Mutating a minibinder against a bacterial MurNAc-LAA domain-containing protein

The target is a bacterial MurNAc-LAA domain-containing protein.

Target sequence: MLCPQGDSKVAGRTTPDGAERGVTRLWAEQIKKALEENNPNIRVVFSHNLGEHIGQKEKANFANRLQINLFISLLCYTTDNLSISLYCYGNKNSCMMVQPKKLSFCPYNLAYTFSASITPQYTNLIYNNFLHNPQLKNIAIQQPIYAPLNCLMGIKAPAIAIEAGLKQSQDWRYYVRAVTEALHSLMEQLL

Starting binder: SEPDIESSDDLRKALKNNEDEMKKEFGIPKDLELDFDGIELPEELPKEEGEIISVDAKLAEGVNVNIDIRRIDGHIKVNVHQQANDN

Modelled complex:
Amino acid sequence: MLCPQGDSKVAGRTTPDGAERGVTRLWAEQIKKALEENNPNIRVVFSHNLGEHIGQKEKANFANRLQINLFISLLCYTTDNLSISLYCYGNKNSCMMVQPKKLSFCPYNLAYTFSASITPQYTNLIYNNFLHNPQLKNIAIQQPIYAPLNCLMGIKAPAIAIEAGLKQSQDWRYYVRAVTEALHSLMEQLL
Amino acid sequence: SEPDIESSDDLRKALKNNEDEMKKEFGIPKDLELDFDGIELPEELPKEEGEIISVDAKLAEGVNVNIDIRRIDGHIKVNVHQQANDN
Repeated sequence: MLCPQGDSKVAGRTTPDGAERGVTRLWAEQIKKALEENNPNIRVVFSHNLGEHIGQKEKANFANRLQINLFISLLCYTTDNLSISLYCYGNKNSCMMVQPKKLSFCPYNLAYTFSASITPQYTNLIYNNFLHNPQLKNIAIQQPIYAPLNCLMGIKAPAIAIEAGLKQSQDWRYYVRAVTEALHSLMEQLL
Repeated sequence: SEPDIESSDDLRKALKNNEDEMKKEFGIPKDLELDFDGIELPEELPKEEGEIISVDAKLAEGVNVNIDIRRIDGHIKVNVHQQANDN
């Protein structure tokens, strides 16, 4: 699932191309197109339709109901330098909340623990793909950050946020191919 | 320790028997009555290894859960996820 930050009620931050919600949507649409054209076994679903509003609680419930393989939140903002950052929800936690018990209870704020051993692996694969991608050669690539980001809260699937720092108009385009290649490589290892 | 879960009747019993644990983990008041008999469960649980059935259930006003039912290593494993409802 791709989740472009912002919707009909939430404009998001300022970017060189206007409000975040418009840019993340364009970004998400190009990534979906490229992923599905390159691999017929990949299906991309958006968290919400154009012109809709979805709260994080509703979004998380939707993602969990669909039993998706991967959740990617897309964010962007204006910055002085081009950059790309990866975020995971929570801590590096080796303890699996999905235990050998026949019945387990997972509160909303601990949903990320279902993928606690998997999410760091996927994040590092994306990060290493970025580091070795010639298209990102002159772009600051941040080390993955583990934080309780609201945009990832409540999601059981591996959930990763990709945040692009944009300097000038149309800079979001620099990331389309690089993000597509990283996600395609990751999804091929899943299949 | 816990009995195997092979039917929706087994699952309903397991939920009832673990009501106190659920309330503790989800921060549900001990005196709030939960309706385990009124929830709709699938006619059949997953038969194939790795098969997943997911069910939304309302146990009370403001208490909504997603019940994730999987067959892993020949056994039914159930995870009840608290849905973030209504603020």

Every structure and outcome here is a computed prediction, with no experimental confirmation.

The binder bearing I52→S and Q83→L is predicted to engage the target less tightly than the starting design, which remains the current lead. I52, on the binder's first strand, has no lasting contact with the target, and Q83, on its third, only grazes target N61. The mutant cannot be placed reliably, so its contacts offer no explanation.

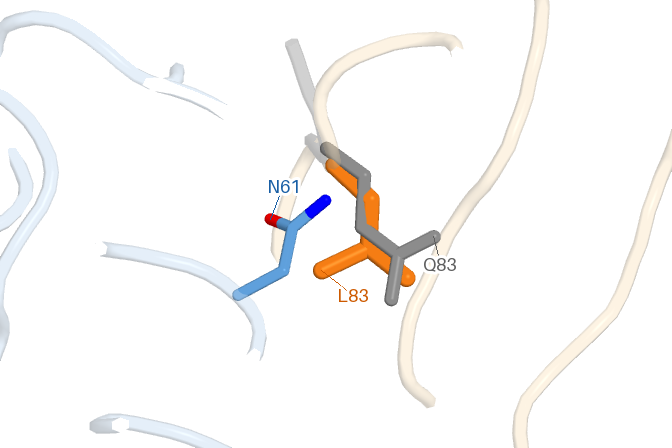
Q83→L near target N61, with the old side chain gray, the new one orange and target residues blue. These views use one predicted model apiece and draw its polar contacts as dashes; only those that persist from model to model count as bonds in the text.

The I53→A and K77→R mutant performs on par with the current lead in the prediction and is set aside. Position 53, on the first strand, holds no steady contact either way. On the third strand, K77 hydrogen-bonds to the backbone of target P100, while arginine rests against that proline. A salt bridge from binder D68 to target K156 disappears without evident net cost.

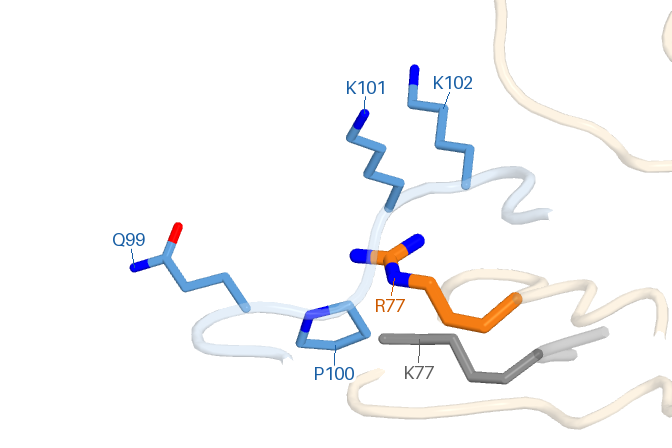
K77→R beside target Q99, P100, K101 and K102.

The E21→R and V80→A mutant is one to drop, with weaker predicted binding. E21, on the binder's first helix, forms a salt bridge with target K101 and touches target F105. V80 meets the same ring and pairs its backbone with target S104 and C106. No dependable pose emerges for the mutant. Reversing a charge beside lysine and shrinking a hydrophobic side chain could each hurt, but their effects are not separated.

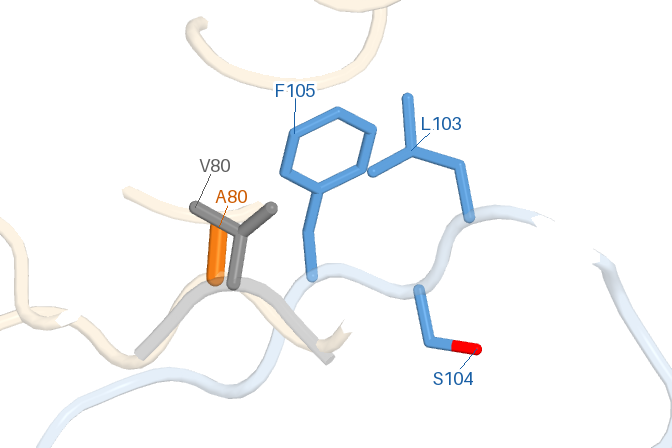
V80→A beside target L103, S104 and F105.

Predicted affinity following N18→S and S54→Y is essentially unchanged, so neither is kept. On the binder's helix, N18 lies against target L103 and F105, whereas the shorter serine reaches only F105. On the first strand, tyrosine settles against target Q67, which S54 only brushes, and binder D56 gains a salt bridge with target R65. These changes may cancel, or may all matter little.

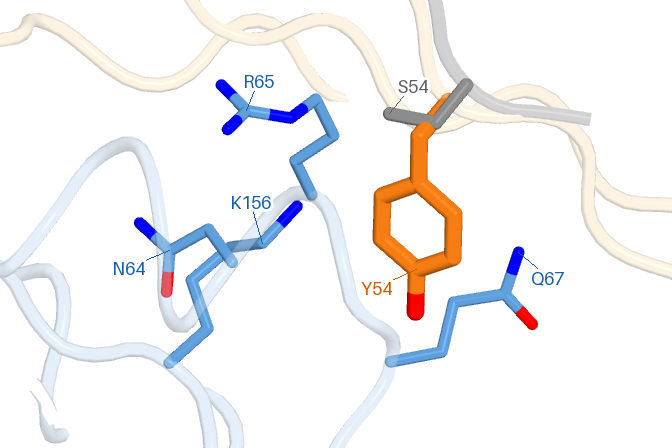
S54→Y among target N64, R65, Q67 and K156.

With F26→M and Q82→Y, the binder is expected to hold the target far less tightly than the current lead does. F26 reaches from the helix to target F105, C106 and P107. Q82 pairs its backbone with target C106, leans on P107 and hydrogen-bonds to the backbone of Y108. The mutant's placement is uncertain, but disturbing two residues that grip the same stretch plausibly explains the loss.

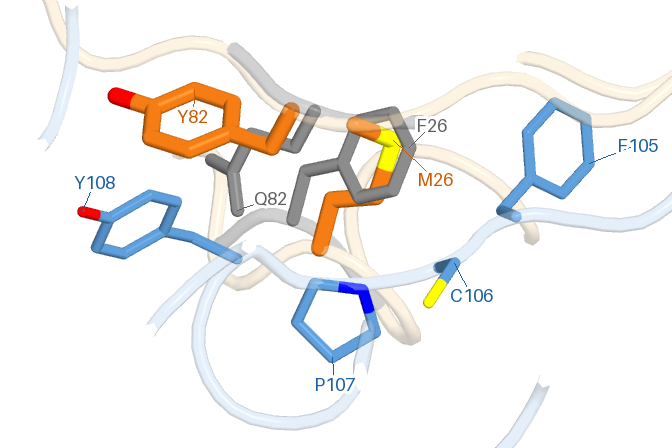
Q82→Y and F26→M around target F105, C106, P107 and Y108.

Against the target, the H75→E mutant is computed to do about as well as the current lead, which stays. H75, on the third strand, has no stable target partner. Glutamate could complement the positive charge of target K102, but it hardly reaches that residue.

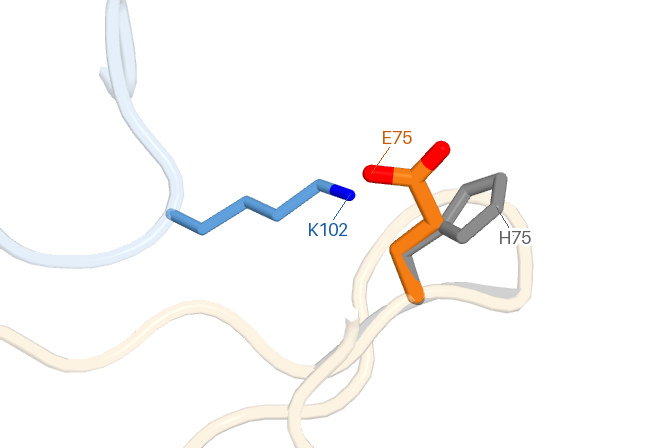
H75→E near target K102, with the old binder laid onto the new pose.

The N18→R and H81→F mutant is a keeper, predicted to bind better, and becomes the current lead. Arginine retains the contacts with target L103 and F105 and adds a hydrogen bond to the L103 backbone, though it sits near the like charge of target K101. On the third strand, phenylalanine keeps histidine's contacts with target C106 and K156 and also meets F114, a natural partner for a nonpolar ring. Binder E2 and N85 gain contacts with target K102 and K57, respectively. Either mutation, or both, could supply the benefit.

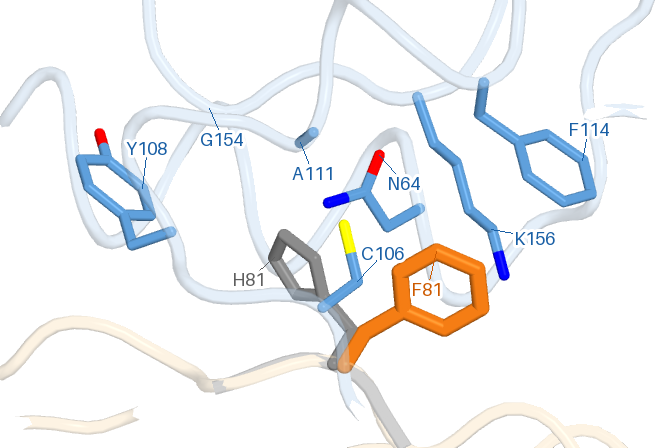
H81→F among target C106, Y108, A111, F114 and K156.

Modelled affinity after H75→E and N79→V turns out about the same, and the pair is not carried forward. Glutamate again only skims target K102. On the third strand, N79 hydrogen-bonds to target Q99, while valine sits against target F114, and binder V78 loses its backbone bond to Q99. Polar contacts appear to be traded for hydrophobic packing with no net gain.

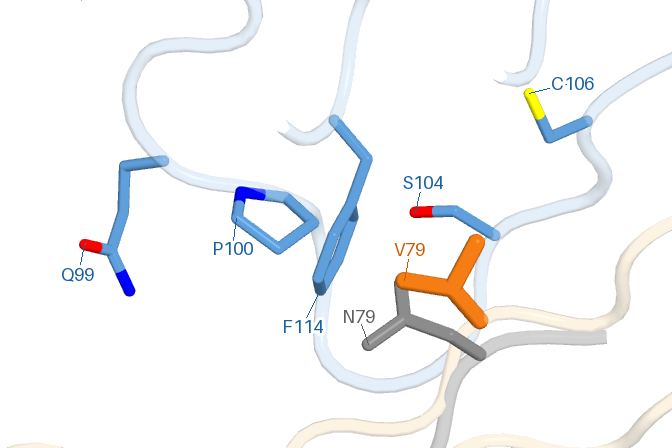
N79→V near target Q99, S104, C106 and F114.

The binder bearing A14→L is predicted to engage the target about as tightly as the current lead does, so alanine stays. The larger side chain turns a glancing contact between the binder's helix and target L103 into real packing. Hydrogen bonds appear with target Q67 and S104, but some contacts with K102 and Q99 vanish, perhaps offsetting the gain.

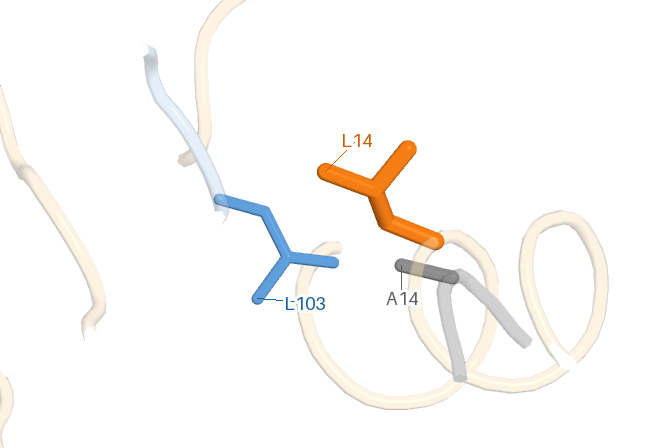
A14→L beside target L103.

In the prediction, the Q83→A mutant performs worse than the current lead and is discarded. Q83 now rests against N61 on a target helix, and alanine scarcely reaches it. Alanine also favors strands less than many longer side chains do, so the faded contact need not be the cause.

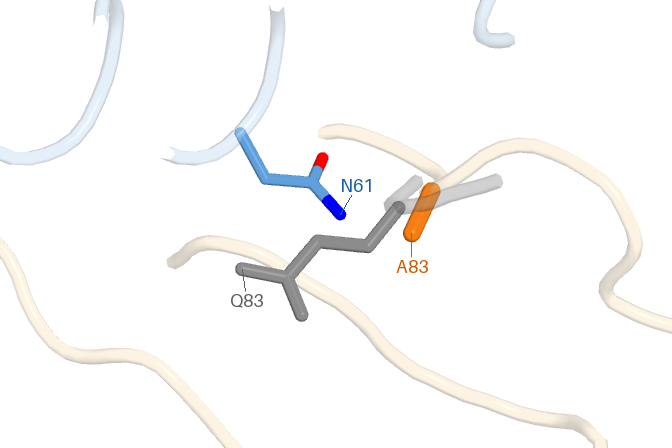
Q83→A beside target N61.

The Q82→Y mutant is another to drop, as its computed binding is weaker. Tyrosine preserves the backbone pairing with target C106 but gives up glutamine's packing against P107 and Y108 and its hydrogen bond to the Y108 backbone. Nearby, binder F26 leaves target P107, and binder F81 exchanges target F114 and K156 for P107. The spot seems to suit a slim, flexible amide better than a bulky ring.

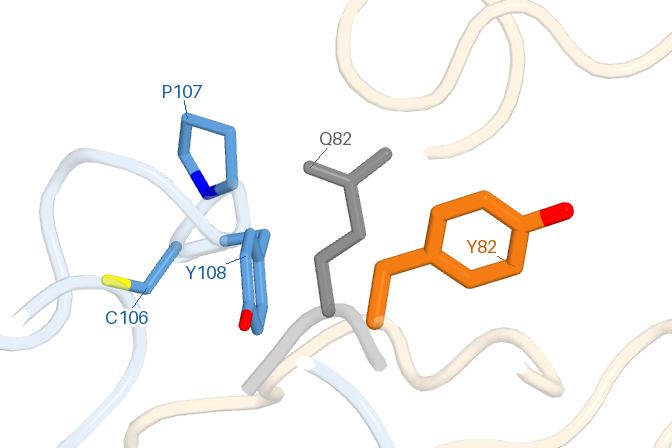
Q82→Y beside target C106, P107 and Y108.

Predicted affinity following N79→V and Q83→M turns out far higher, making this mutant the current lead. Valine replaces the hydrogen bond to target Q99 with packing against M96, M97 and F114, a hydrophobic patch well matched to a nonpolar, strand-favoring residue. Methionine only brushes target N61 and Y108, where glutamine rested on N61, while binder F81 gains contact with Y108. Since N79→V brought no gain alongside H75→E, methionine may matter more than its light contacts suggest, but neither mutation is tested alone.

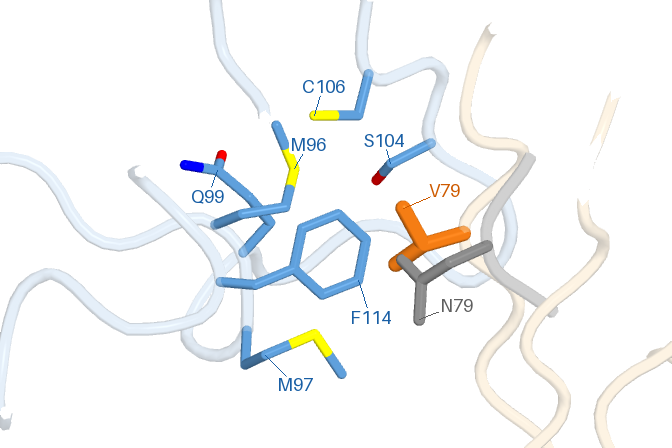
N79→V among target M96, M97, Q99 and F114.

With A84→G, the modelled binder grips about as tightly as the current lead, which is retained. Glycine loses alanine's packing against target K57 and Y108 but keeps the backbone hydrogen bond to target N61. A lone methyl group apparently contributes little at this end of the third strand.

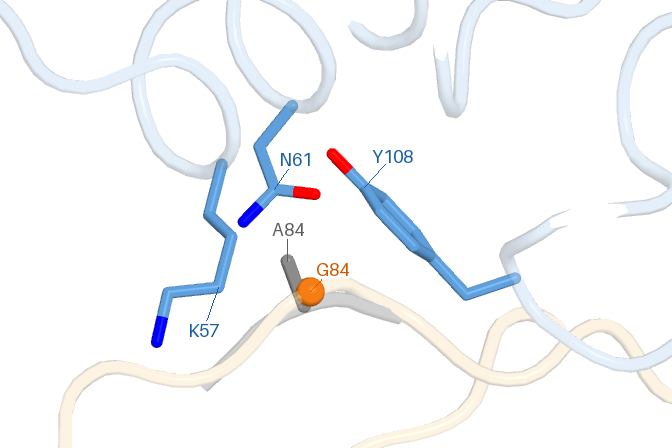
A84→G near target K57, N61 and Y108.

The I76→D and Q82→L mutant is predicted to perform far worse than the current lead. I76, on the third strand, grazes target K102, whereas aspartate finds no steady partner. Leucine cannot make glutamine's side-chain hydrogen bond to the target Y108 backbone, and the pose shifts. Binder L82 now pairs with target S104 and C106, as V80 did, while binder V80 takes over target K102 and L103 from V78. The strand appears to slip by two residues, though either mutation could be responsible.

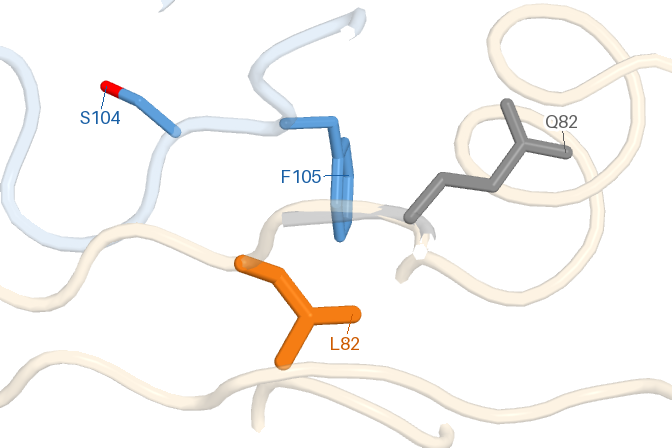
Q82→L near target S104 and F105, with the old binder laid onto the new pose.

The A84→L mutant earns its place as the current lead, with better predicted binding. Leucine has the same target partners as alanine, lying against K57 and Y108 with a backbone hydrogen bond to N61. Its larger side chain probably covers more of the lysine's hydrocarbon stem and the tyrosine's ring. The binder's tail also gains contacts: N85 hydrogen-bonds to target N61, and D86 meets target G55 and bonds to the K57 backbone.

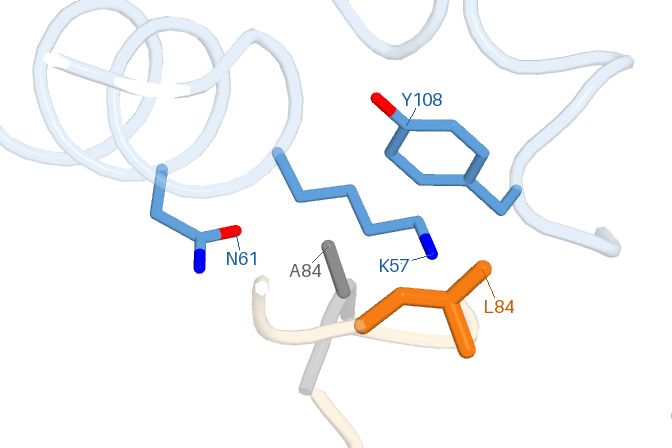
A84→L near target K57, N61 and Y108.

Computed affinity after V78→D and D86→L is far lower, and both are rejected. Aspartate keeps valine's backbone pairing with target K102 and S104 and its contact with L103, but a charge against that leucine is probably costly. In the tail, leucine still touches target K57 and E58 and removes a like-charge pairing with E58. However, it loses the contact with target G55 and the hydrogen bonds to the K57 and E58 backbones, and binder N85 lets go of target N61. The damage could come from either site.

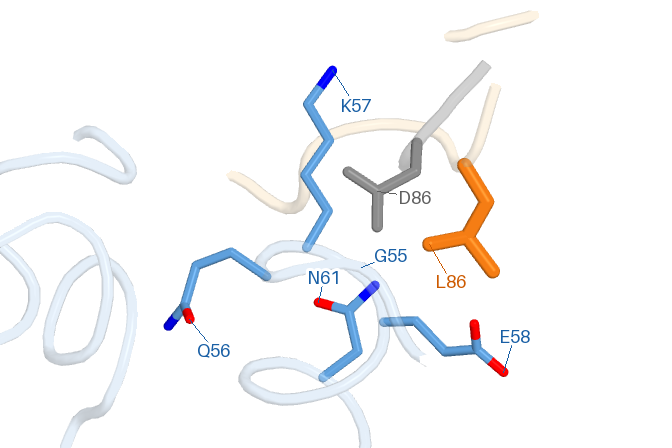
D86→L beside target G55, Q56, K57, E58 and N61.

The best design overall carries N18→R, N79→V, H81→F, Q83→M and A84→L. It has a confidently modelled interface and is predicted to bind far better than the start.

Final binder: SEPDIESSDDLRKALKNREDEMKKEFGIPKDLELDFDGIELPEELPKEEGEIISVDAKLAEGVNVNIDIRRIDGHIKVVVFQMLNDN

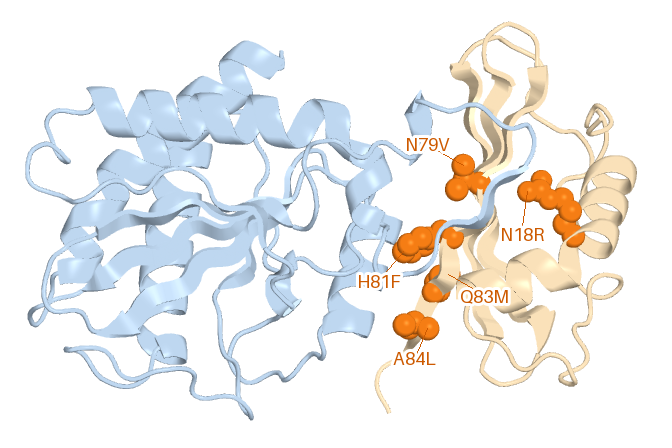
The final complex, with the target pale blue, the binder pale orange and side chains that differ from the start as orange spheres.

For this target, the predictions favor a binder strand that pairs its backbone with target K102, S104 and C106 through positions 78, 80 and 82. Valines at 78 and 80 cover target L103 and F105, helped by helix residues including L15, R18, M22 and F26. Position 82 prefers glutamine, whose amide can reach the target Y108 backbone.

The favored side chains along the rest of that stretch are hydrophobic: valine at 79 and phenylalanine at 81 toward target F114, methionine at 83, and leucine at 84 against target K57 and Y108. Only the leucine's benefit is shown in isolation. The best design also keeps polar N85 and D86 for hydrogen bonds to the target helix.

The predictions argue against tyrosine at binder position 82 and alanine at 83. Paired mutations also suggest caution with aspartate at 76 or 78, leucine at 82 or 86, a smaller residue at 80, charge reversal at 21 and loss of the ring at 26. Extra contacts at positions 14, 54 and 75 bring no clear predicted gain.